# Mutating a minibinder against a Staphylococcus DUF3102 domain-containing protein

The target, a DUF3102 domain-containing protein from Staphylococcus: MVNQFEIGRRLKHVKENDLAHGRWKEWCKQINMSVDYANKHIKVFEEFNNKSTSTSLPFNSLYEIATLPEPERTKEHVTSSGETKTTEEMTVRELRELKKQLKQRDEQNAQFQSQVEQVGHSEGI

The starting 64-residue minibinder: SRPDRVIRVVIEVIEEMERQGQNLNKTLVKKLRRYASTSDPEERKYFRRFVDELEERLERKERQ

The predicted pose of the binder on its target:
Amino acid sequence: MVNQFEIGRRLKHVKENDLAHGRWKEWCKQINMSVDYANKHIKVFEEFNNKSTSTSLPFNSLYEIATLPEPERTKEHVTSSGETKTTEEMTVRELRELKKQLKQRDEQNAQFQSQVEQVGHSEGI
Amino acid sequence: SRPDRVIRVVIEVIEEMERQGQNLNKTLVKKLRRYASTSDPEERKYFRRFVDELEERLERKERQ
């Protein structure tokens, strides 16, 4: 059985315990591994190591889910095609679009809160 | 630092990549042969044997 988390677990151990500070990128290069590849595996391990999330998902889907805010991972979302899906049912493209939508929503909320504070300040003067 | 522990992790990572079906190549073998680890002659011998066996497995795959 392929364990998609084992690469990340082992790489995390080396990064945190076995290398002098600042040697991570050099070490990855020495074993013919890109830093991006290594860091993505560590991230997936960190986010899923003790969870019942299905290990049948493609690695790239797991990575995209791992970079979502934790509350959003367990919700259903409406995709651009109008379908309602859990994050485990989404393609990589749908997951990336979801991340973009969530980022835009957070930016709009921050802008609204700034405008409310400005109006409140002027009225309080 | 613990070089011998790092060598064991390198082996474990590469074996896991192989079990996952990743396409390992001779560039990896060359880099592994150059990978410096100096703390324990027994661990160097063990690592070299691993790299020799990996190279043999990769050569068998190329012949198929």
């Amino acid at each position: 059985m392929v364990n998609q988390f084992e690469i990340g677990r082992r790489l995390k151990h080396v990064k945190e315990n076995d290398l002098a500070h600042g040697r991570w990128k050099e070490w990855c290069k020495q074993i013919n591994m890109s830093v991006d590849y290594a860091n993505k595996h560590i991230k997936v391990f960190e986010e899923f190591n003790n969870k019942s999330t299905s290990t049948s998902l493609p690695f790239n889907s797991l990575y995209e889910i791992a970079t979502l805010p934790e509350p959003e991972r367990t919700k259903e979302h409406v995709t651009s095609s109008g379908e309602t899906k859990t994050t485990e049912e989404m393609t990589v493209r749908e997951l990336r679009e979801l991340k973009k939508q969530l980022k835009q929503r957070d930016e709009q909320n921050a802008q609204f809160q700034s405008q409310v504070e400005q109006v409140g300040h002027s009225e309080g003067i | 630092s613990r070089p011998d522990r790092v060598i064991r992790v390198v082996i474990e990572v590469i074996e896991e990549m192989e079990r996952q079906g990743q396409n390992l190549n001779k560039t990896l073998v060359k880099k592994l042969r150059r990978y410096a680890s100096t703390s324990d002659p027994e661990e160097r011998k063990y690592f070299r044997r691993f790299v020799d066996e990996l190279e043999e497995r990769l050569e068998r795959k190329e012949r198929q």

The site was mostly helical. The target offered nonpolar side chains (Ile7, Leu11, Val14, Trp27, Ile31) alongside polar ones (Glu6, Arg10, Asp18, Asn32), and the binder met them with its first two helices. All structures and outcomes here were computed by a prediction model, and real binding may differ.

Each candidate was made from the best design so far, the parent, and its mutations were kept only where stated. Residues belong to the binder unless marked as the target's.

1. Valine 13 to lysine came with lysine 31 to glutamine. Val13, in helix 1, had rested against target Arg10 and Leu11, while Lys31, in helix 2, hydrogen-bonded to target Asn32 and the Lys29 backbone. The model expected binding to fall sharply. No reliable pose emerged, possibly because a charge had entered a nonpolar contact.

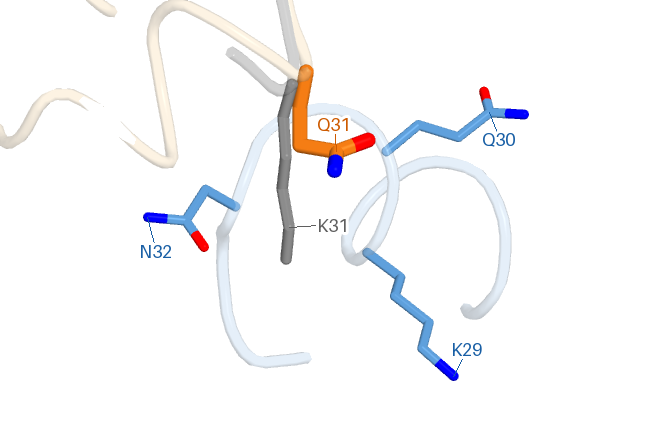
Lysine 31 to glutamine, overlaid on the parent's pose, with the old side chain gray, the new one orange and target Lys29, Gln30 and Asn32 blue. Each close-up shows one of several predicted models, with close polar atoms joined by dashes; the text counts only contacts that most of the models share.

2. Glutamate 16 to leucine was paired with leucine 28 to serine. Glu16 had lain against target Glu6 and Ile7, and Leu28 against target Asn32. This candidate was predicted to associate far more readily and became the parent. Leu16 added packing against target Arg10 and Ser28 hydrogen-bonded to target Asn32, although Lys31 lost its bond to the target backbone. Removing an acid beside another acid may have helped, as may the new polar pairing.

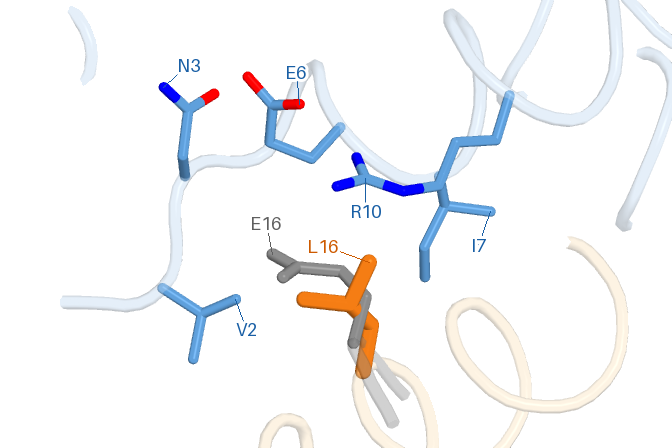
Glutamate 16 to leucine, near target Glu6, Ile7 and Arg10.

3. Glutamine 22 to asparagine accompanied tyrosine 35 to histidine. Gln22, in a loop, had touched target Tyr37, while Tyr35 hydrogen-bonded to target Trp27 and leaned on Trp27, Gln30 and Ile31. According to the model, binding decreased greatly. The binder could not be placed with confidence, perhaps because the smaller side chains fell short of their partners.

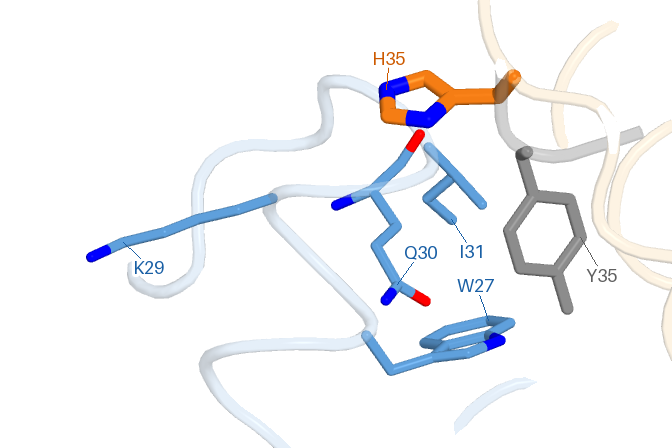
Tyrosine 35 to histidine, near target Trp27, Gln30 and Ile31.

4. Arginine 19 to glutamine was tried with tyrosine 35 to tryptophan. Arg19 had grazed target Val2, and Tyr35 held its bond to target Trp27. The predicted effect was strongly unfavorable. Gln19 made no lasting contact, and Trp35 kept target Gln30 and Ile31 but lost Trp27, suggesting that an aromatic ring alone was not enough.

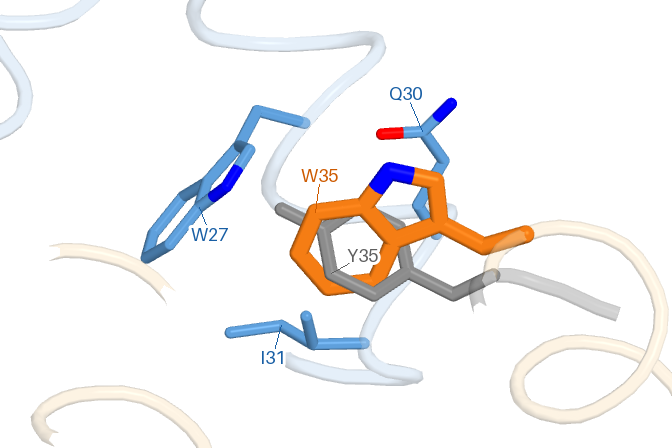
Tyrosine 35 to tryptophan, with target Trp27, Gln30 and Ile31.

5. Glutamine 20 to aspartate joined lysine 31 to methionine. Gln20 had brushed target Gln4, Ile7, Tyr37 and His41, and Lys31 hydrogen-bonded to target Asn32. This candidate was expected to bind about as tightly as the parent. Asp20 stayed peripheral and Met31 still lay against target Asn32, so the lysine's hydrogen bond seemed dispensable.

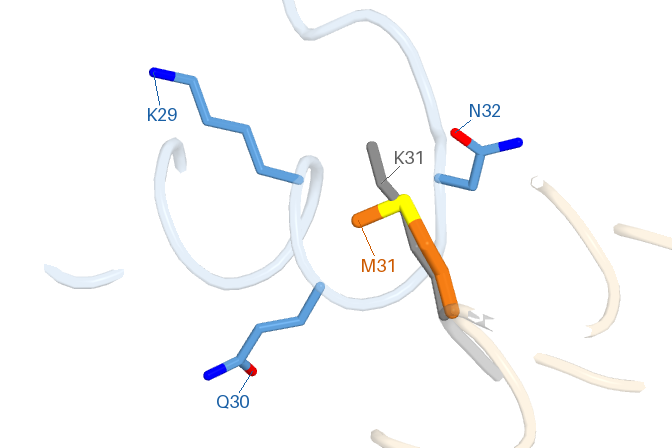
Lysine 31 to methionine, beside target Lys29, Gln30 and Asn32.

6. Valine 9 to proline came with leucine 32 to alanine. Val9 had contacted target Arg10 and Val14, and Leu32 target Ile31. For modelled binding, the pair was highly detrimental. No dependable pose remained. Proline probably disturbed helix 1, and alanine offered less nonpolar surface.

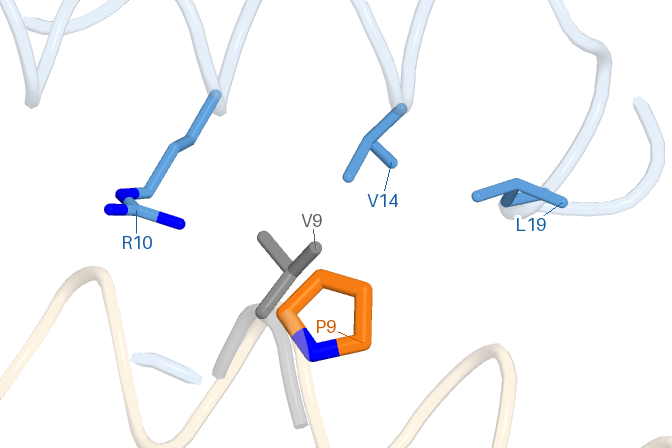
Valine 9 to proline, near target Arg10, Val14 and Leu19.

7. Arginine 2 to lysine was paired with glutamate 12 to tryptophan. Arg2 had skimmed target Asp18, while Glu12 formed a salt bridge with target Arg10. The model expected a steep fall in binding. It found no convincing arrangement, plausibly because tryptophan could not replace the charge pairing.

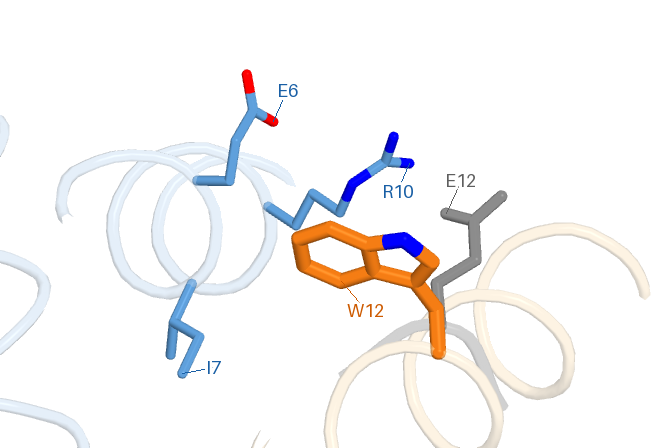
Glutamate 12 to tryptophan, with target Glu6, Ile7 and Arg10.

8. Serine 28 to alanine and leucine 32 to valine both changed helix 2. Ser28 had hydrogen-bonded to target Asn32, and Leu32 touched target Ile31. Predicted association was far poorer than the parent's. The pose became uncertain. Alanine lacked the bonding hydroxyl and valine was shorter and less suited to a helix, so either could have contributed.

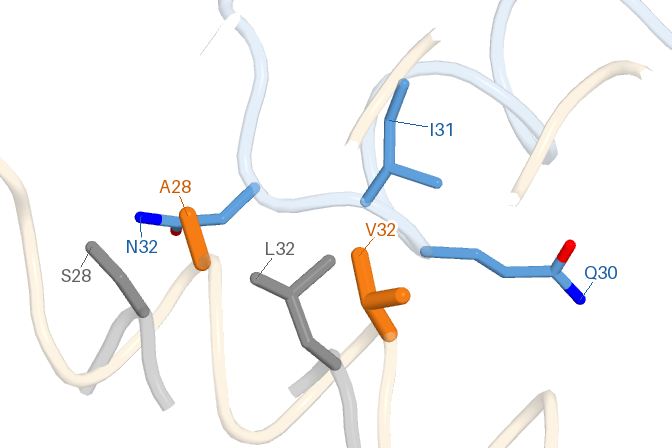
Serine 28 to alanine and leucine 32 to valine, overlaid on the parent's pose by target Gln30, Ile31 and Asn32.

9. Valine 9 to methionine accompanied glutamine 20 to aspartate. Val9 had sat against target Arg10 and Val14, while Gln20 made only glancing contacts. According to the model, binding was essentially unaffected. Met9 met target His13 and Val14, Asp20 remained marginal, and Tyr35 lost target Gln30. Position 9 apparently traded one packing partner for another.

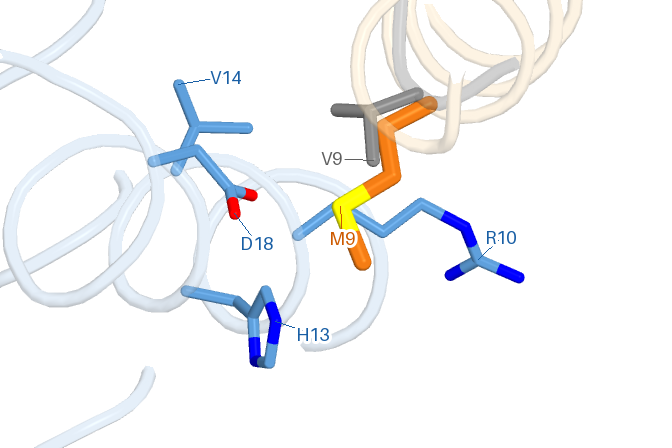
Valine 9 to methionine, among target Arg10, His13, Val14 and Asp18.

10. Leucine 16 to alanine was combined with glutamine 20 to asparagine. Leu16 had covered target Glu6, Ile7 and Arg10, with Gln20 at the rim. The computed effect was very unfavorable. No trustworthy pose was found, most likely because alanine could not fill the leucine's space, though that mutation was not tested alone.

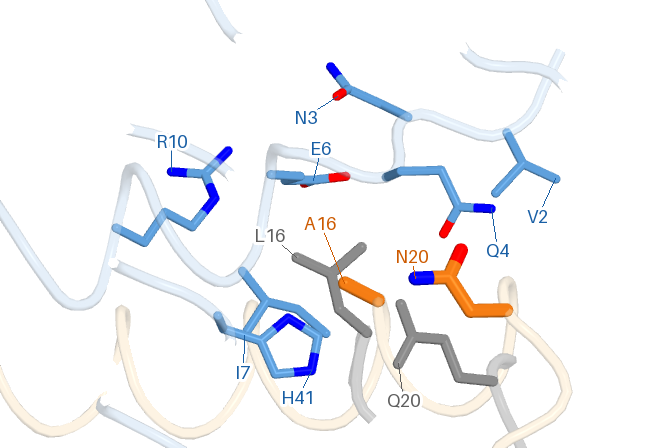
Leucine 16 to alanine and glutamine 20 to asparagine, near target Gln4, Glu6, Ile7 and Arg10.

11. Glutamate 12 to arginine came with asparagine 25 to phenylalanine. Glu12 had paired with target Arg10, and the loop residue Asn25 just reached target Asn32. This candidate was expected to bind much more weakly. Its placement was unresolved, and repulsion between Arg12 and target Arg10 was a plausible cause.

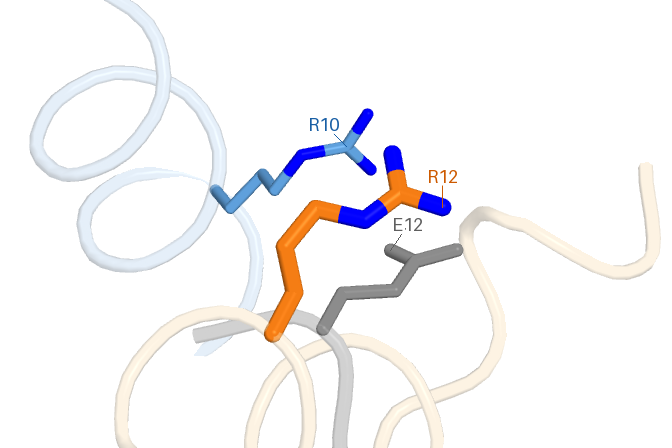
Glutamate 12 to arginine, beside target Arg10.

12. Valine 10 to lysine joined methionine 17 to serine. Val10 had nestled against target Trp27 and Ile31, and Met17 against target Tyr37. The pair was detrimental to predicted binding. Lys10 kept its neighbors and hydrogen-bonded to target Gln30, and Arg5 gained a salt bridge to target Asp18. However, Ser17 hardly reached the target, and Ser28 and Lys31 lost their bonds to target Asn32. The gains apparently did not cover the losses.

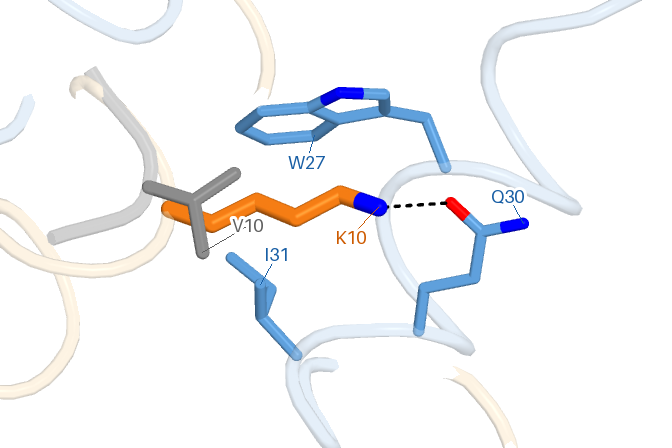
Valine 10 to lysine, with target Trp27, Gln30 and Ile31.

13. Isoleucine 14 to tyrosine was tried with arginine 19 to lysine, both in helix 1. Ile14 had made no consistent contact, and Arg19 only grazed target Val2. The model expected binding to rise, and this candidate became the parent. Tyr14 hydrogen-bonded to the backbone of target Ile31, while Lys19 had no steady partner. The tyrosine's reach and hydroxyl were the likelier explanation, though neither mutation was isolated.

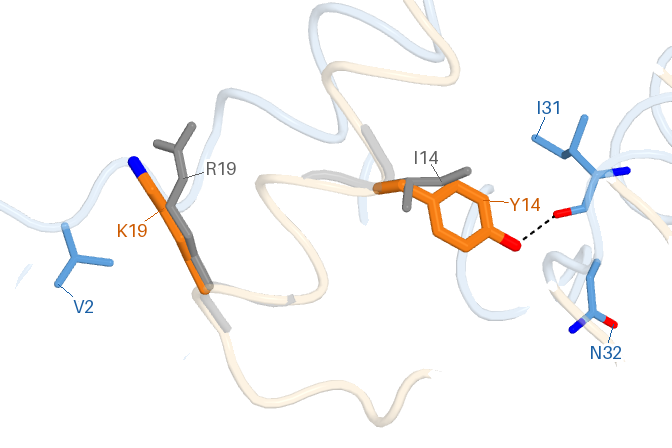
Isoleucine 14 to tyrosine and arginine 19 to lysine, with target Val2, Ile31 and Asn32.

14. Valine 6 to leucine accompanied valine 10 to glycine. Val6 had touched target Asp18 and Trp27, and Val10 target Trp27 and Ile31. This candidate was predicted to associate far less readily. Leu6 reached target Val14, Leu19 and Trp27, but Gly10 made little contact and Tyr35 lost its hydrogen bond. Despite new bonds elsewhere, glycine probably left a gap and loosened the helix.

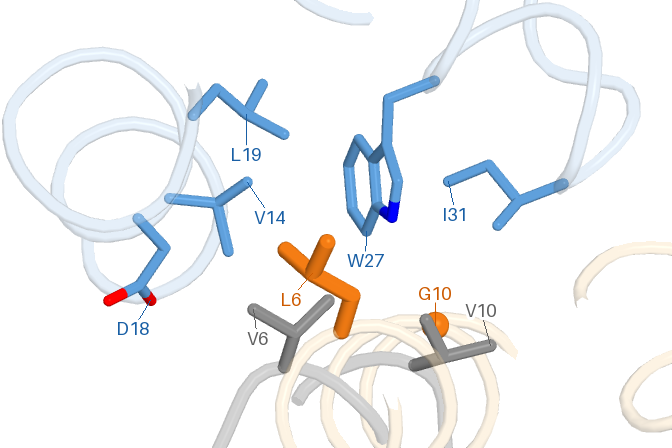
Valine 6 to leucine and valine 10 to glycine, near target Val14, Asp18, Leu19, Trp27 and Ile31.

15. Valine 6 to methionine was paired with valine 13 to methionine. Val6 had met target Asp18 and Trp27, and Val13 target Arg10 and Leu11. According to the model, binding decreased. Met6 added target Val14 and Leu19, and Met13 lay against target Leu11 and Met33. Leu16 lost target Arg10 and Met17 lost target Met33, hinting that the longer side chains displaced their neighbors.

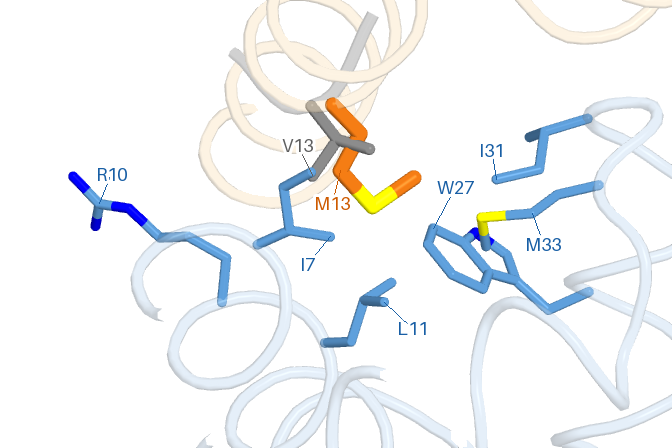
Valine 13 to methionine, among target Arg10, Leu11 and Met33.

16. Glutamine 20 to asparagine came with phenylalanine 50 to glutamate. Gln20 had brushed the site's edge, and Phe50, in helix 3, had no regular target contact. The predicted effect was roughly null. Both new residues stayed marginal or out of contact. Elsewhere, Val13, Leu32 and Tyr35 lost some packing, perhaps offset by Leu16 reaching target Asn3 and Gln22 bonding to target Tyr37.

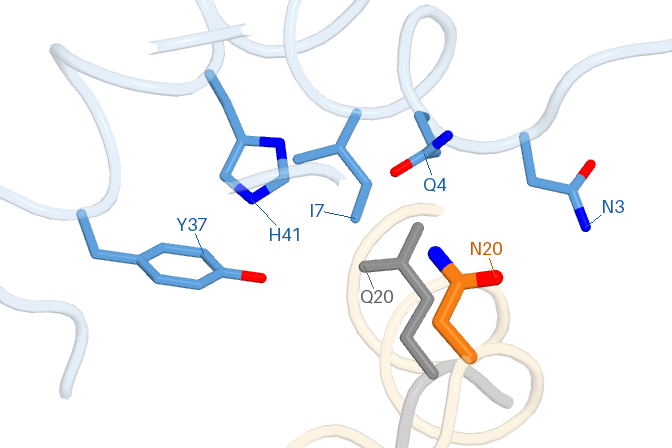
Glutamine 20 to asparagine, near target Asn3, Ile7 and Tyr37.

17. Serine 28 to arginine was combined with leucine 32 to valine. Ser28 had bonded to target Asn32, and Leu32 rested on target Ile31. This candidate was expected to bind more weakly than the parent. Arg28 made a backbone hydrogen bond with target Asn32 and Val32 still touched target Ile31, so the contacts did not readily explain the decline.

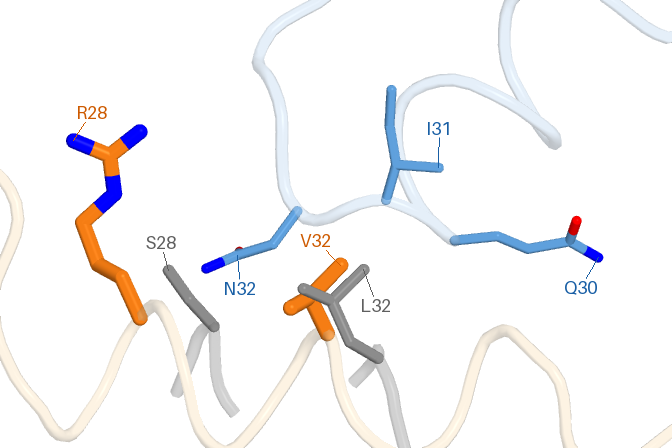
Serine 28 to arginine and leucine 32 to valine, beside target Gln30, Ile31 and Asn32.

18. Arginine 5 to glutamine joined glutamate 12 to asparagine. Arg5 had hydrogen-bonded to target His13 and formed a salt bridge with target Asp18, while Glu12 paired with target Arg10. For computed binding, the change was detrimental. Gln5 lost steady contact and Asn12 only skimmed target Arg10, suggesting that neutral amides were poor substitutes for the charges.

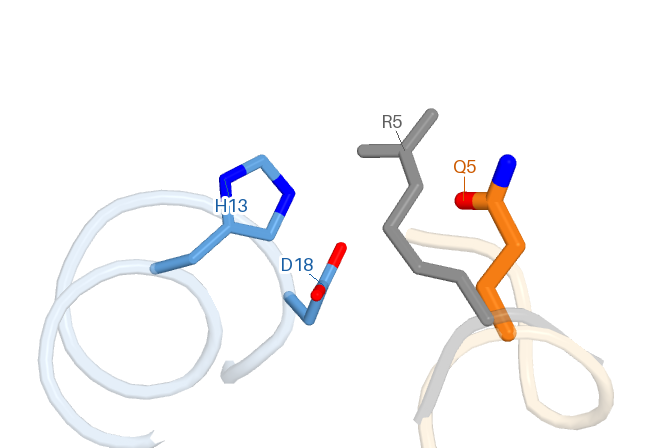
Arginine 5 to glutamine, with target His13 and Asp18.

19. Arginine 5 to tyrosine came with leucine 32 to alanine. Arg5 had engaged target His13 and Asp18, and Leu32 target Ile31. The model expected binding to drop sharply. It settled on no clear pose, possibly because a salt bridge and nonpolar packing were removed together.

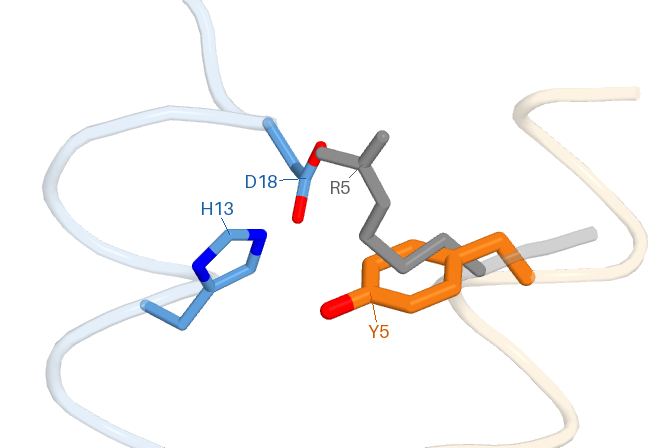
Arginine 5 to tyrosine, near target His13 and Asp18.

The best design was candidate 13, predicted to bind far better than the start. It carried isoleucine 14 to tyrosine, glutamate 16 to leucine, arginine 19 to lysine and leucine 28 to serine.

Its sequence: SRPDRVIRVVIEVYELMEKQGQNLNKTSVKKLRRYASTSDPEERKYFRRFVDELEERLERKERQ

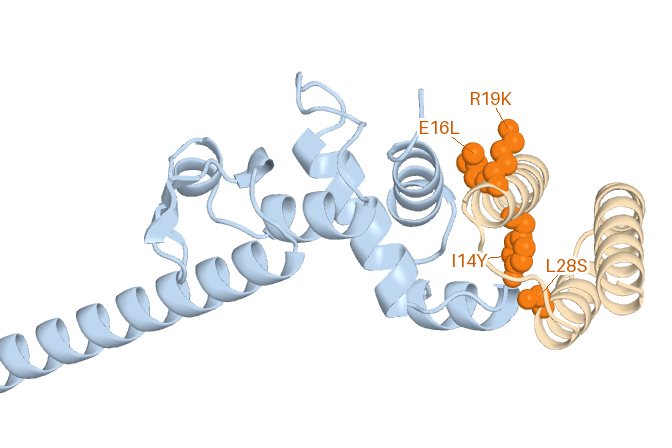
The final complex, with the target pale blue, the binder pale orange and side chains that differ from the start as orange spheres.

Against this target, the predictions favored a nonpolar face on helix 1: compact valines at 6, 10 and 13 against target Leu11, Trp27 and Ile31, valine or methionine at 9, leucine at 16 by target Ile7, and methionine at 17 by target Met33 and Tyr37. Complementary charges flanked that face, with Arg5 opposite target Asp18 and Glu12 opposite target Arg10, and Tyr14 reached the target backbone. On helix 2, the model preferred serine at 28 for target Asn32, leucine at 32 for target Ile31, and tyrosine at 35 for both packing and hydrogen bonding to target Trp27. Positions 20, 31 and 50 tolerated some substitutions.

Because mutations came in pairs, blame for any single one remained an inference. With that caution, the predictions argued against lysine at 10 or 13, proline or glycine in helix 1, enlarging the valines at 6 and 13, shrinking the side chains at 16, 17 or 32, swapping Tyr35 for histidine or tryptophan, and giving up the charge pairs at 5 and 12.